# Nanobody design against elongation factor P

The target is elongation factor P, a bacterial translation factor, from Chloroherpeton thalassium. Its site consists mostly of strands, with hydrophobic patches among charged side chains. All structures and binding outcomes here come from computer prediction, not measurement.

Target sequence: MATTSDLAKGVILRFNGNLHILEEISHHTPGNKRGFYQAKMRNLRNGRIVENKFRSGEAVEIVSTERRKHQYLYQDGLDYVMMDGDTYEQLHISNELIGEQAKFLKESMEVDLVFTTDGEIIQAEVPVFVELEVTETDPTTKDDRANSGTKPATMETGAIIQVPMFVQNGDFIRIDTRTGEYIERAKK

Starting nanobody: QVQLVESGGGLAKPGGSLRLSCVATGTDSLIDLMGWYRQAPGKDRELVAEILLFNRTNYADSVKGRFTISRDDAKNAVYLQMSDLKSEDTAVYYCNIMITDYVGGKEKPSYYWGQGTRVTVSS

Structure prediction before any mutation:
Amino acid sequence: MATTSDLAKGVILRFNGNLHILEEISHHTPGNKRGFYQAKMRNLRNGRIVENKFRSGEAVEIVSTERRKHQYLYQDGLDYVMMDGDTYEQLHISNELIGEQAKFLKESMEVDLVFTTDGEIIQAEVPVFVELEVTETDPTTKDDRANSGTKPATMETGAIIQVPMFVQNGDFIRIDTRTGEYIERAKK
Amino acid sequence: QVQLVESGGGLAKPGGSLRLSCVATGTDSLIDLMGWYRQAPGKDRELVAEILLFNRTNYADSVKGRFTISRDDAKNAVYLQMSDLKSEDTAVYYCNIMITDYVGGKEKPSYYWGQGTRVTVSS
Repeated sequence: MATTSDLAKGVILRFNGNLHILEEISHHTPGNKRGFYQAKMRNLRNGRIVENKFRSGEAVEIVSTERRKHQYLYQDGLDYVMMDGDTYEQLHISNELIGEQAKFLKESMEVDLVFTTDGEIIQAEVPVFVELEVTETDPTTKDDRANSGTKPATMETGAIIQVPMFVQNGDFIRIDTRTGEYIERAKK
Repeated sequence: QVQLVESGGGLAKPGGSLRLSCVATGTDSLIDLMGWYRQAPGKDRELVAEILLFNRTNYADSVKGRFTISRDDAKNAVYLQMSDLKSEDTAVYYCNIMITDYVGGKEKPSYYWGQGTRVTVSS
């Protein structure tokens, strides 16, 4: 049974029915009073910060996690179909779980899923770097060599990102999916 | 005010090892992303390795299998264990972290950089 002595930054716990990650934790022992732990936690479903005082020695529900490799197969309505790399079982993952980075997913890409020990999926990990083909962007002119500006480009997945003026249709580009920023032109 | 202090750089021979450390001060918050970039003279800064929440890691192809990144959230520290060092690993190595604030329910990332620690690999 886990107690407050097991709490540390980065620990995942179930609090009031919801999974939270511990953002900050401090132990206080005022005078001749029973001690407590002041916790700042982030709700993993909605991102809200929750604060709570835990009495020293109080039981807490710490949740273990496991990462399993998956391959993105195809989209089925609002769901993304993923295949477990070891068992080949297919799962439907909601767009809400993947979030804004879903626009960078291309079929066959590796996506890791983070599970709790009771089988709840808490995170889908889109590759941090992806290489995608530009399908549409404004033509490059010779004046663009001296221009440090950017222009929008549509990727093969439909994502629109800002690219340097020298980028052309058909180029493969490397993208940081965390920021949506252009990194470099890539080899096909 | 967040500050990053790198250490562990220095001289190594080819095939040798070094361990870089970076400690973030001025914050008590969980750090979402920690990582190492490097810049050799005359070259652009490039990602070497990074570690995110749930121990998700990403490595540059040039260092896969040779370098290992790890984190210690209690100390706000990130480490890079460099093994089988090569002359092309010579560079200034920079610690980088990202902290996500939630303002009005929206994510607001803040990025911080260290001053750098020099690694030289030569026979």

Numbering runs sequentially along each chain, without an antibody scheme. Every change is to the binder, and each variant is made from and compared with the incumbent, the best design so far.

## R56K and Y102F

Arg56 in CDR2 forms a salt bridge with target Glu125 and a hydrogen bond to target Val126's backbone. Tyr102 in CDR3 leans on and hydrogen-bonds to target Arg42. Keep the pair, or cut it?

Cut it: predicted binding is far worse, with no reliable placement. Lysine lacks arginine's branched bonding group and phenylalanine lacks the hydroxyl, so either loss could matter.

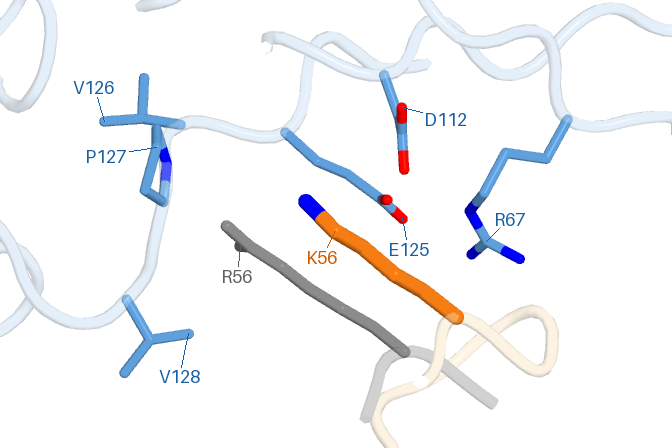
R56K near Glu125 and Val126, with the old side chain gray, the new one orange and target residues blue. Each close-up shows one of several predicted models, with close polar atoms joined by dashes; the description keeps to bonds found in a majority of the models.

## L33R and E50T

Leu33 in CDR1 rests against target Arg178, which forms a salt bridge with Glu50 in CDR2. Do these changes compromise binding?

Yes, severely, in the prediction, and no dependable pose emerges. Removing an acid while adding a positive charge probably makes the surface inhospitable to that arginine.

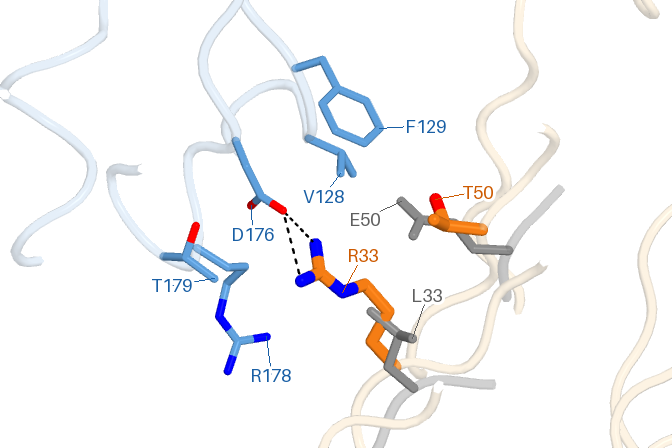
L33R and E50T near target Arg178.

## L53H and Y102P

Leu53 in CDR2 only grazes target Ile21, Arg42, Arg67 and Glu125, while Tyr102 bonds to target Arg42. Is this variant better, worse or equivalent?

It is predicted to be much worse, and its position is uncertain. Histidine adds polarity, and proline removes the ring's bonding hydroxyl while constraining CDR3; either could be responsible.

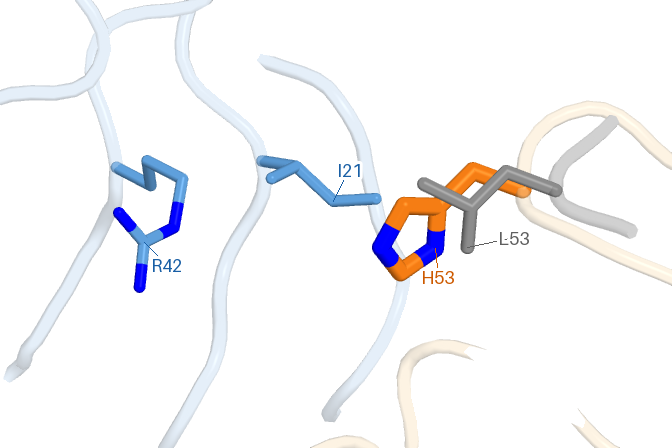
L53H near target Ile21 and Arg42.

## F54W and N58Y

In CDR2, Phe54 nestles among target Ile12, Ile21, Ile122 and Gln123, its backbone bonding to target Arg67. Asn58 touches target Phe129. Do larger side chains raise, lower or preserve binding?

They lower predicted binding sharply, leaving no trustworthy pose. Crowding at either position is plausible.

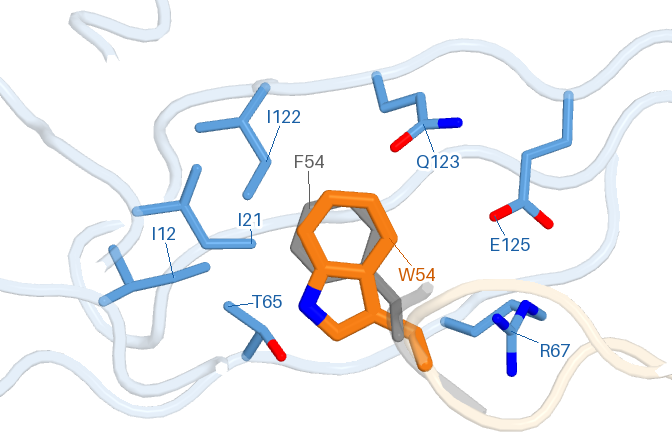
F54W near target Ile12, Ile21 and Ile122.

## S29F and N58T

Ser29 in CDR1 hydrogen-bonds to target Glu24, and Asn58 lies against target Phe129. Do the changes weaken or strengthen the grip?

The modelled grip weakens greatly, and the binder finds no settled position. A bulky ring may suit the acidic neighbor poorly, though the branched threonine could also contribute.

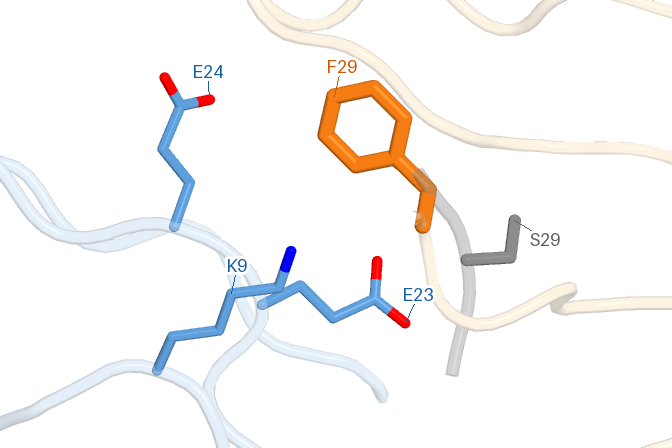
S29F near target Glu23 and Glu24.

## D28N and S29T

Asp28 in CDR1 touches target Glu24 and bonds through its backbone to target Lys9. Ser29 hydrogen-bonds to the same glutamate. Does this pair make a better binder?

Yes, by prediction, and it becomes the incumbent. Asn28 only brushes target Lys9, Glu23 and Glu24, while Thr29 rests against target Glu24. Removing a negative charge beside these acids may help, but neither change is tested alone.

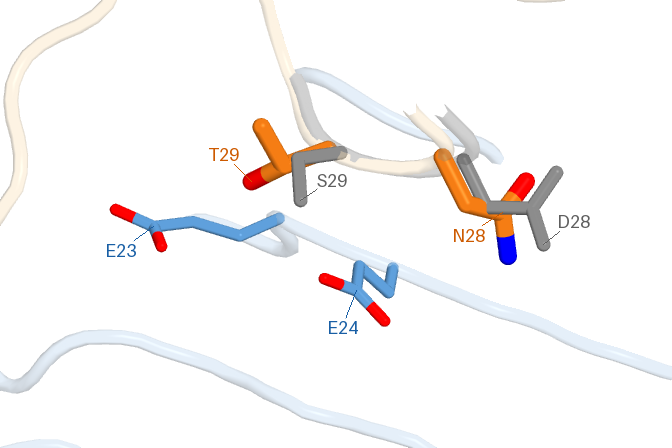
D28N and S29T near target Glu23 and Glu24.

## T29S and Y111W

Thr29 contacts target Glu24, and Tyr111 in CDR3 contacts target Thr179. Is this pair worth keeping?

No, predicted binding worsens. Ser29 regains its hydrogen bond and Asn28 settles against target Glu24, but Trp111 only skims target Arg178 and Thr179. Lost packing at either changed position may outweigh the restored bond.

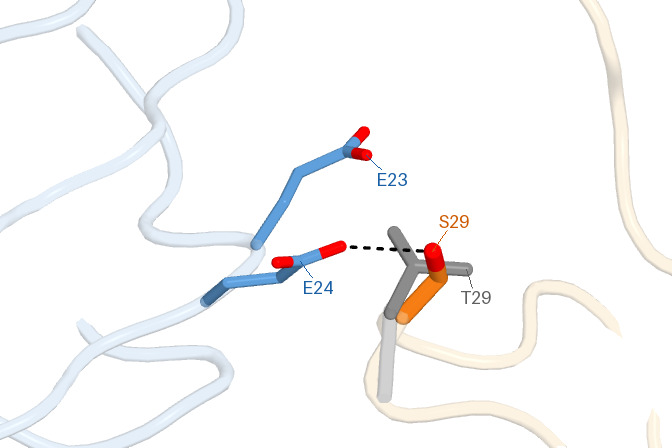
T29S near target Glu23 and Glu24.

## L30Q and Y102L

Leu30 in CDR1 fits against target Lys9, Gly10, Ile21 and Glu23, sharing a backbone hydrogen bond with that glutamate. Tyr102 contacts target Arg42. Is binding compromised?

Yes, predicted binding falls steeply, with no credible pose. Polar glutamine probably fills leucine's niche poorly, and Leu102 cannot supply tyrosine's hydrogen bond.

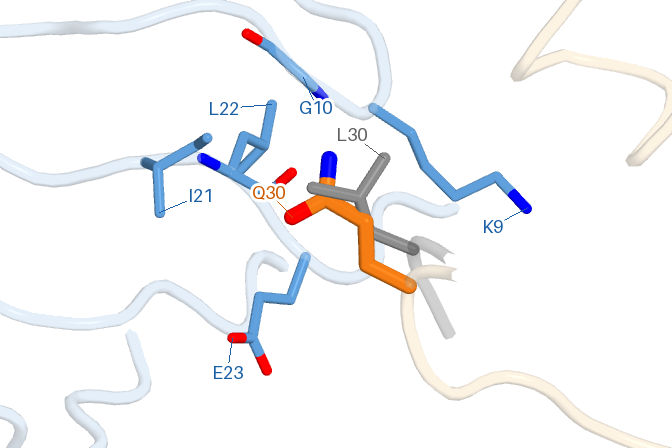
An overlay of L30Q near target Gly10, Ile21 and Glu23.

## T29D and Y102Q

Thr29 sits against target Glu24, and Tyr102 against target Arg42. Is the result better, worse or equivalent?

Far worse, the prediction says, and the complex is unresolved. Aspartate may repel the neighboring glutamate, while glutamine gives up the aromatic face that can support an arginine.

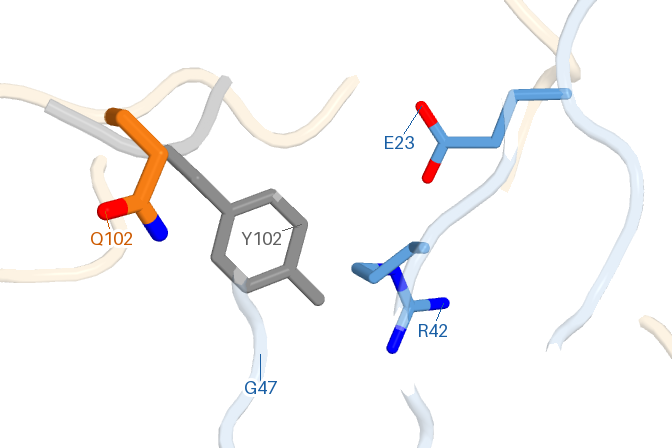
An overlay of Y102Q near target Glu23 and Arg42.

## L33I and F54Y

Leu33 touches target Arg178. Phe54 occupies the patch around target Ile12, Ile21, Val114, Ile122 and Gln123. Does binding rise, fall or hold?

Computed binding falls. Ile33 has no consistent contact, and Tyr54 loses target Ile21 while keeping its other partners. Altered branching or a hydroxyl in a greasy patch could explain the decline.

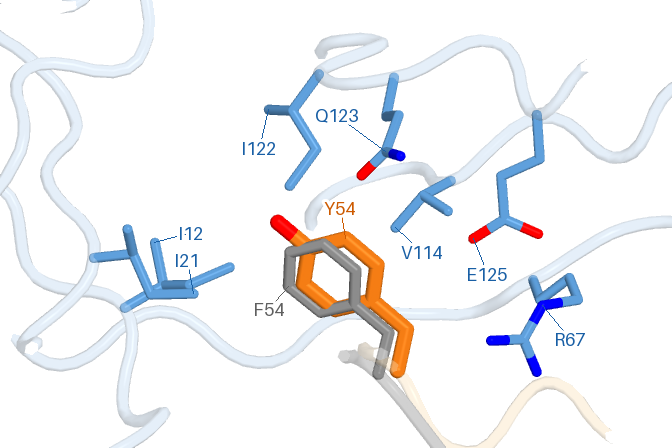
F54Y near target Ile12, Ile21 and Val114.

## L52M and F54I

Leu52 in CDR2 makes no lasting target contact, while Phe54 spans the hydrophobic patch around target Ile12. Does the grip weaken or strengthen?

The predicted grip strengthens, giving a new incumbent. Met52 grazes target Val128 and Arg178. Ile54 keeps only target Ile12 and the backbone bond to target Arg67.

Elsewhere, Leu53 meets target Ile21, Thr29 hydrogen-bonds to target Glu24, and Asp32 forms a salt bridge with target Arg42, which Tyr102 no longer leans on. A smaller residue 54 may let the loops settle, though Met52 could share the credit.

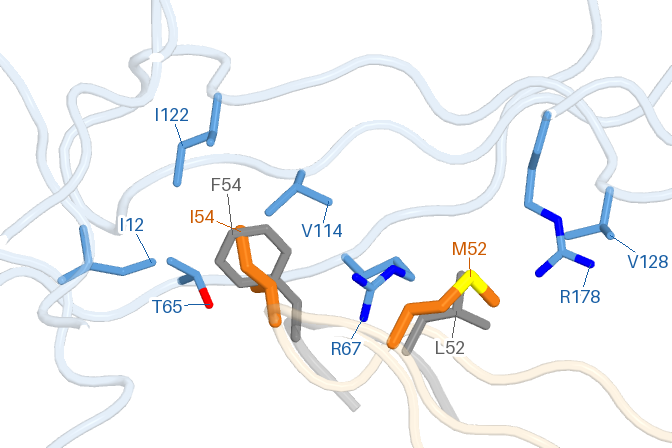
F54I and L52M near target Ile12, Val128 and Arg178.

## T29G and I54E

Thr29 touches and bonds to target Glu24, and Ile54 covers target Ile12. Do these changes improve the binder?

No, it is predicted to be far worse and cannot be placed with confidence. Glycine discards the side-chain contact, and glutamate brings charge to a hydrophobic patch, both likely costs.

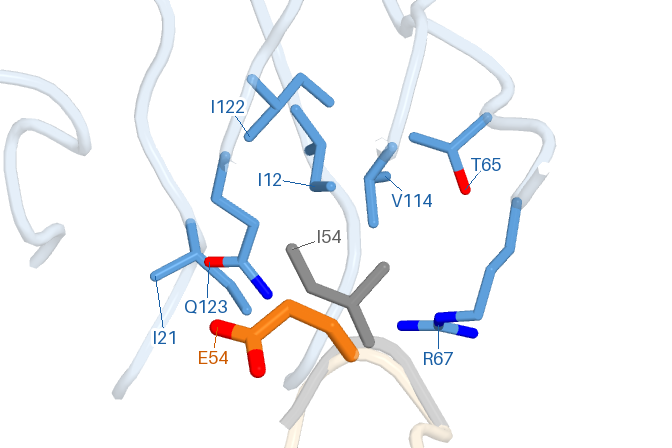
An overlay of I54E near target Ile12, Val114 and Ile122.

## D32I and N58P

Asp32 in CDR1 pairs with target Arg42, and Asn58 now touches target Val128. Keep or cut?

Cut: modelled binding is much worse. The binder adopts a different pose, with Ile32 against target Gly10, Ile12 and Ile21 and Pro58 lacking a stable contact. The lost salt bridge or a backbone distorted by proline may drive the shift.

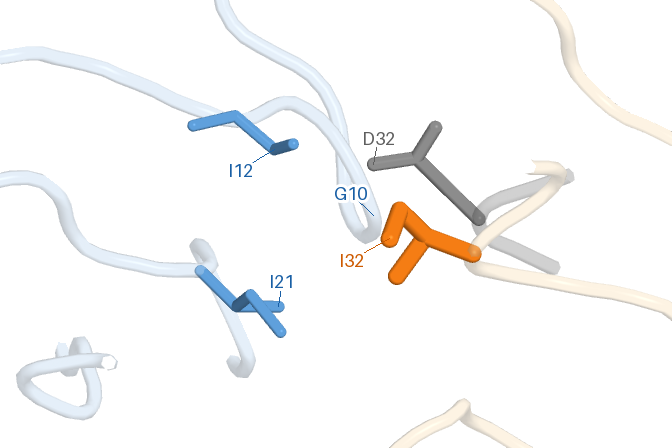
An overlay of D32I near target Gly10, Ile12 and Ile21.

## N55K and N58W

Asn55 in CDR2 lightly touches target Arg67, and Asn58 rests on target Val128. Does binding suffer?

Yes, heavily, by prediction, and no convincing pose remains. Lysine may repel the arginine, and tryptophan may not fit where asparagine does.

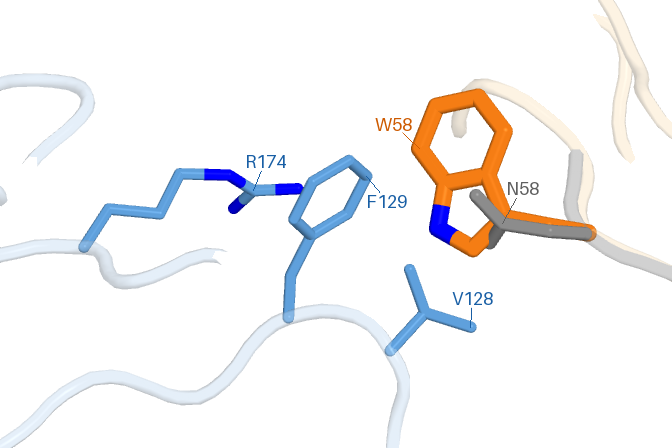
An overlay of N58W near target Val128 and Phe129.

## T100K and D101E

Neither Thr100 nor Asp101 in CDR3 touches the target consistently. Is the variant better, worse or equivalent?

It is predicted to be better and becomes the incumbent. Glu101 stays out of steady contact, and Lys100 lies near the like-charged target Arg42. That arginine switches its salt bridge from Asp32 to Glu107. CDR3 may rearrange favorably, but the changed residues' own contacts do not explain the gain.

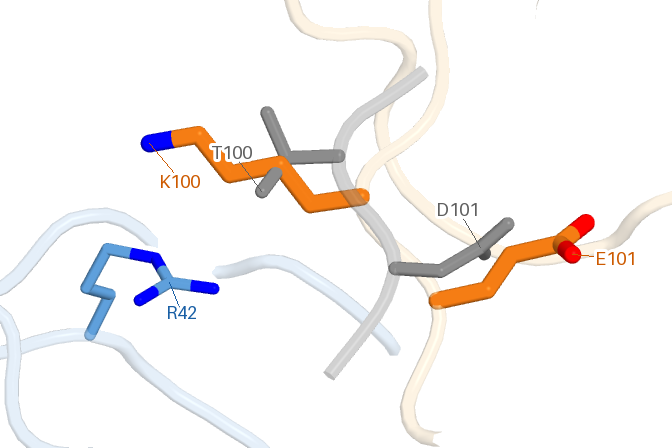
T100K and D101E near target Arg42.

## Y102F and E107D

Tyr102 now rests on target Ile49, and Glu107 in CDR3 pairs with target Arg42. Is binding raised, lowered or preserved?

Predicted binding is about the same, so the incumbent stays. Asp107 keeps the salt bridge, while Phe102 has no regular contact. The charge seems to matter more than its reach, and tyrosine appears dispensable in this setting.

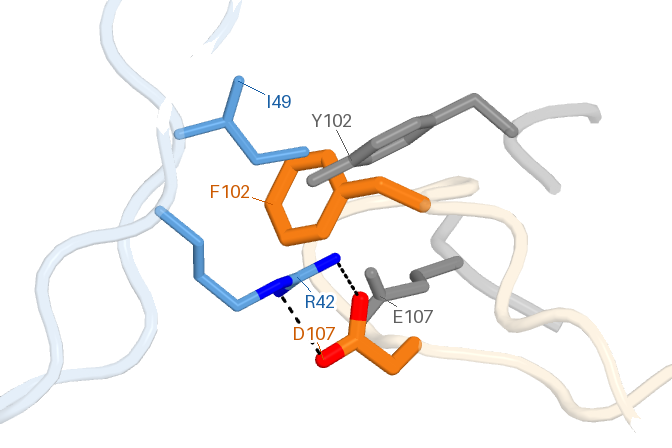
E107D and Y102F near target Arg42 and Ile49.

## I54F and E107V

Ile54 contacts target Ile12, and Glu107 holds target Arg42. Does the grip tighten or loosen?

It loosens in the prediction. Phe54 adds contacts with target Ile122 and Gln123, and Tyr102 again leans on and bonds to target Arg42, but Val107 makes no steady contact. The lost salt bridge, the larger ring or both may be responsible.

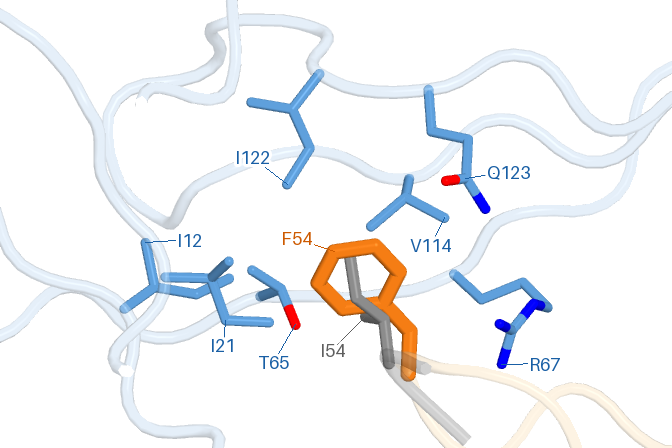
I54F near target Ile12, Ile122 and Gln123.

## The resulting design

The best design carries D28N, S29T, L52M, F54I, T100K and D101E. It is predicted to bind far better than the start, with a confidently modelled interface.

Final sequence: QVQLVESGGGLAKPGGSLRLSCVATGTNTLIDLMGWYRQAPGKDRELVAEIMLINRTNYADSVKGRFTISRDDAKNAVYLQMSDLKSEDTAVYYCNIMIKEYVGGKEKPSYYWGQGTRVTVSS

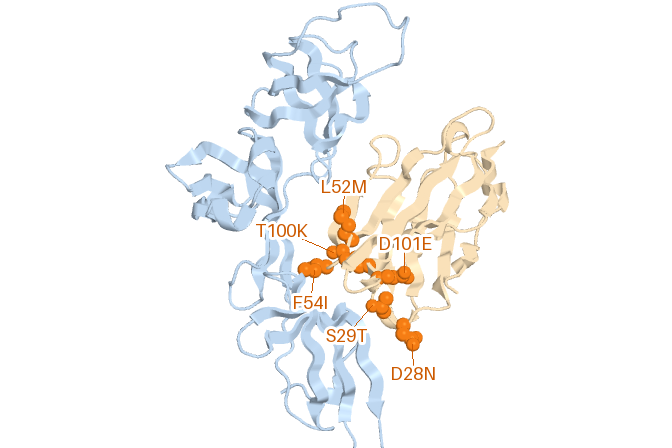
The whole complex, with the target pale blue, the binder pale orange and side chains that differ from the start as orange spheres.

## What this target wants

The predictions favor aliphatic side chains over the target's hydrophobic surface: Leu30 and Leu53 against target Ile21, Ile54 against target Ile12, and framework Leu47 against target Phe129. Backbone bonds from Leu30 to target Glu23 and from Ile54 to target Arg67 help position the loops, while framework Asp73 and Asn76 hold target Lys9.

They also favor complementary charges: Glu50 for target Arg178, Arg56 for target Glu125, and either acid at binder position 107 for target Arg42. Small, neutral Thr29 suits target Glu24, and Asn58 fits against target Val128 and Phe129, with every variant replacing it faring far worse.

The predictions discourage broken salt bridges, acids at binder positions 28 and 29, polar residues at 30, charge or large rings at 54, and bulk or proline at 58. Because changes come in pairs, each preference is an inference, and extra contacts alone do not guarantee better predicted binding.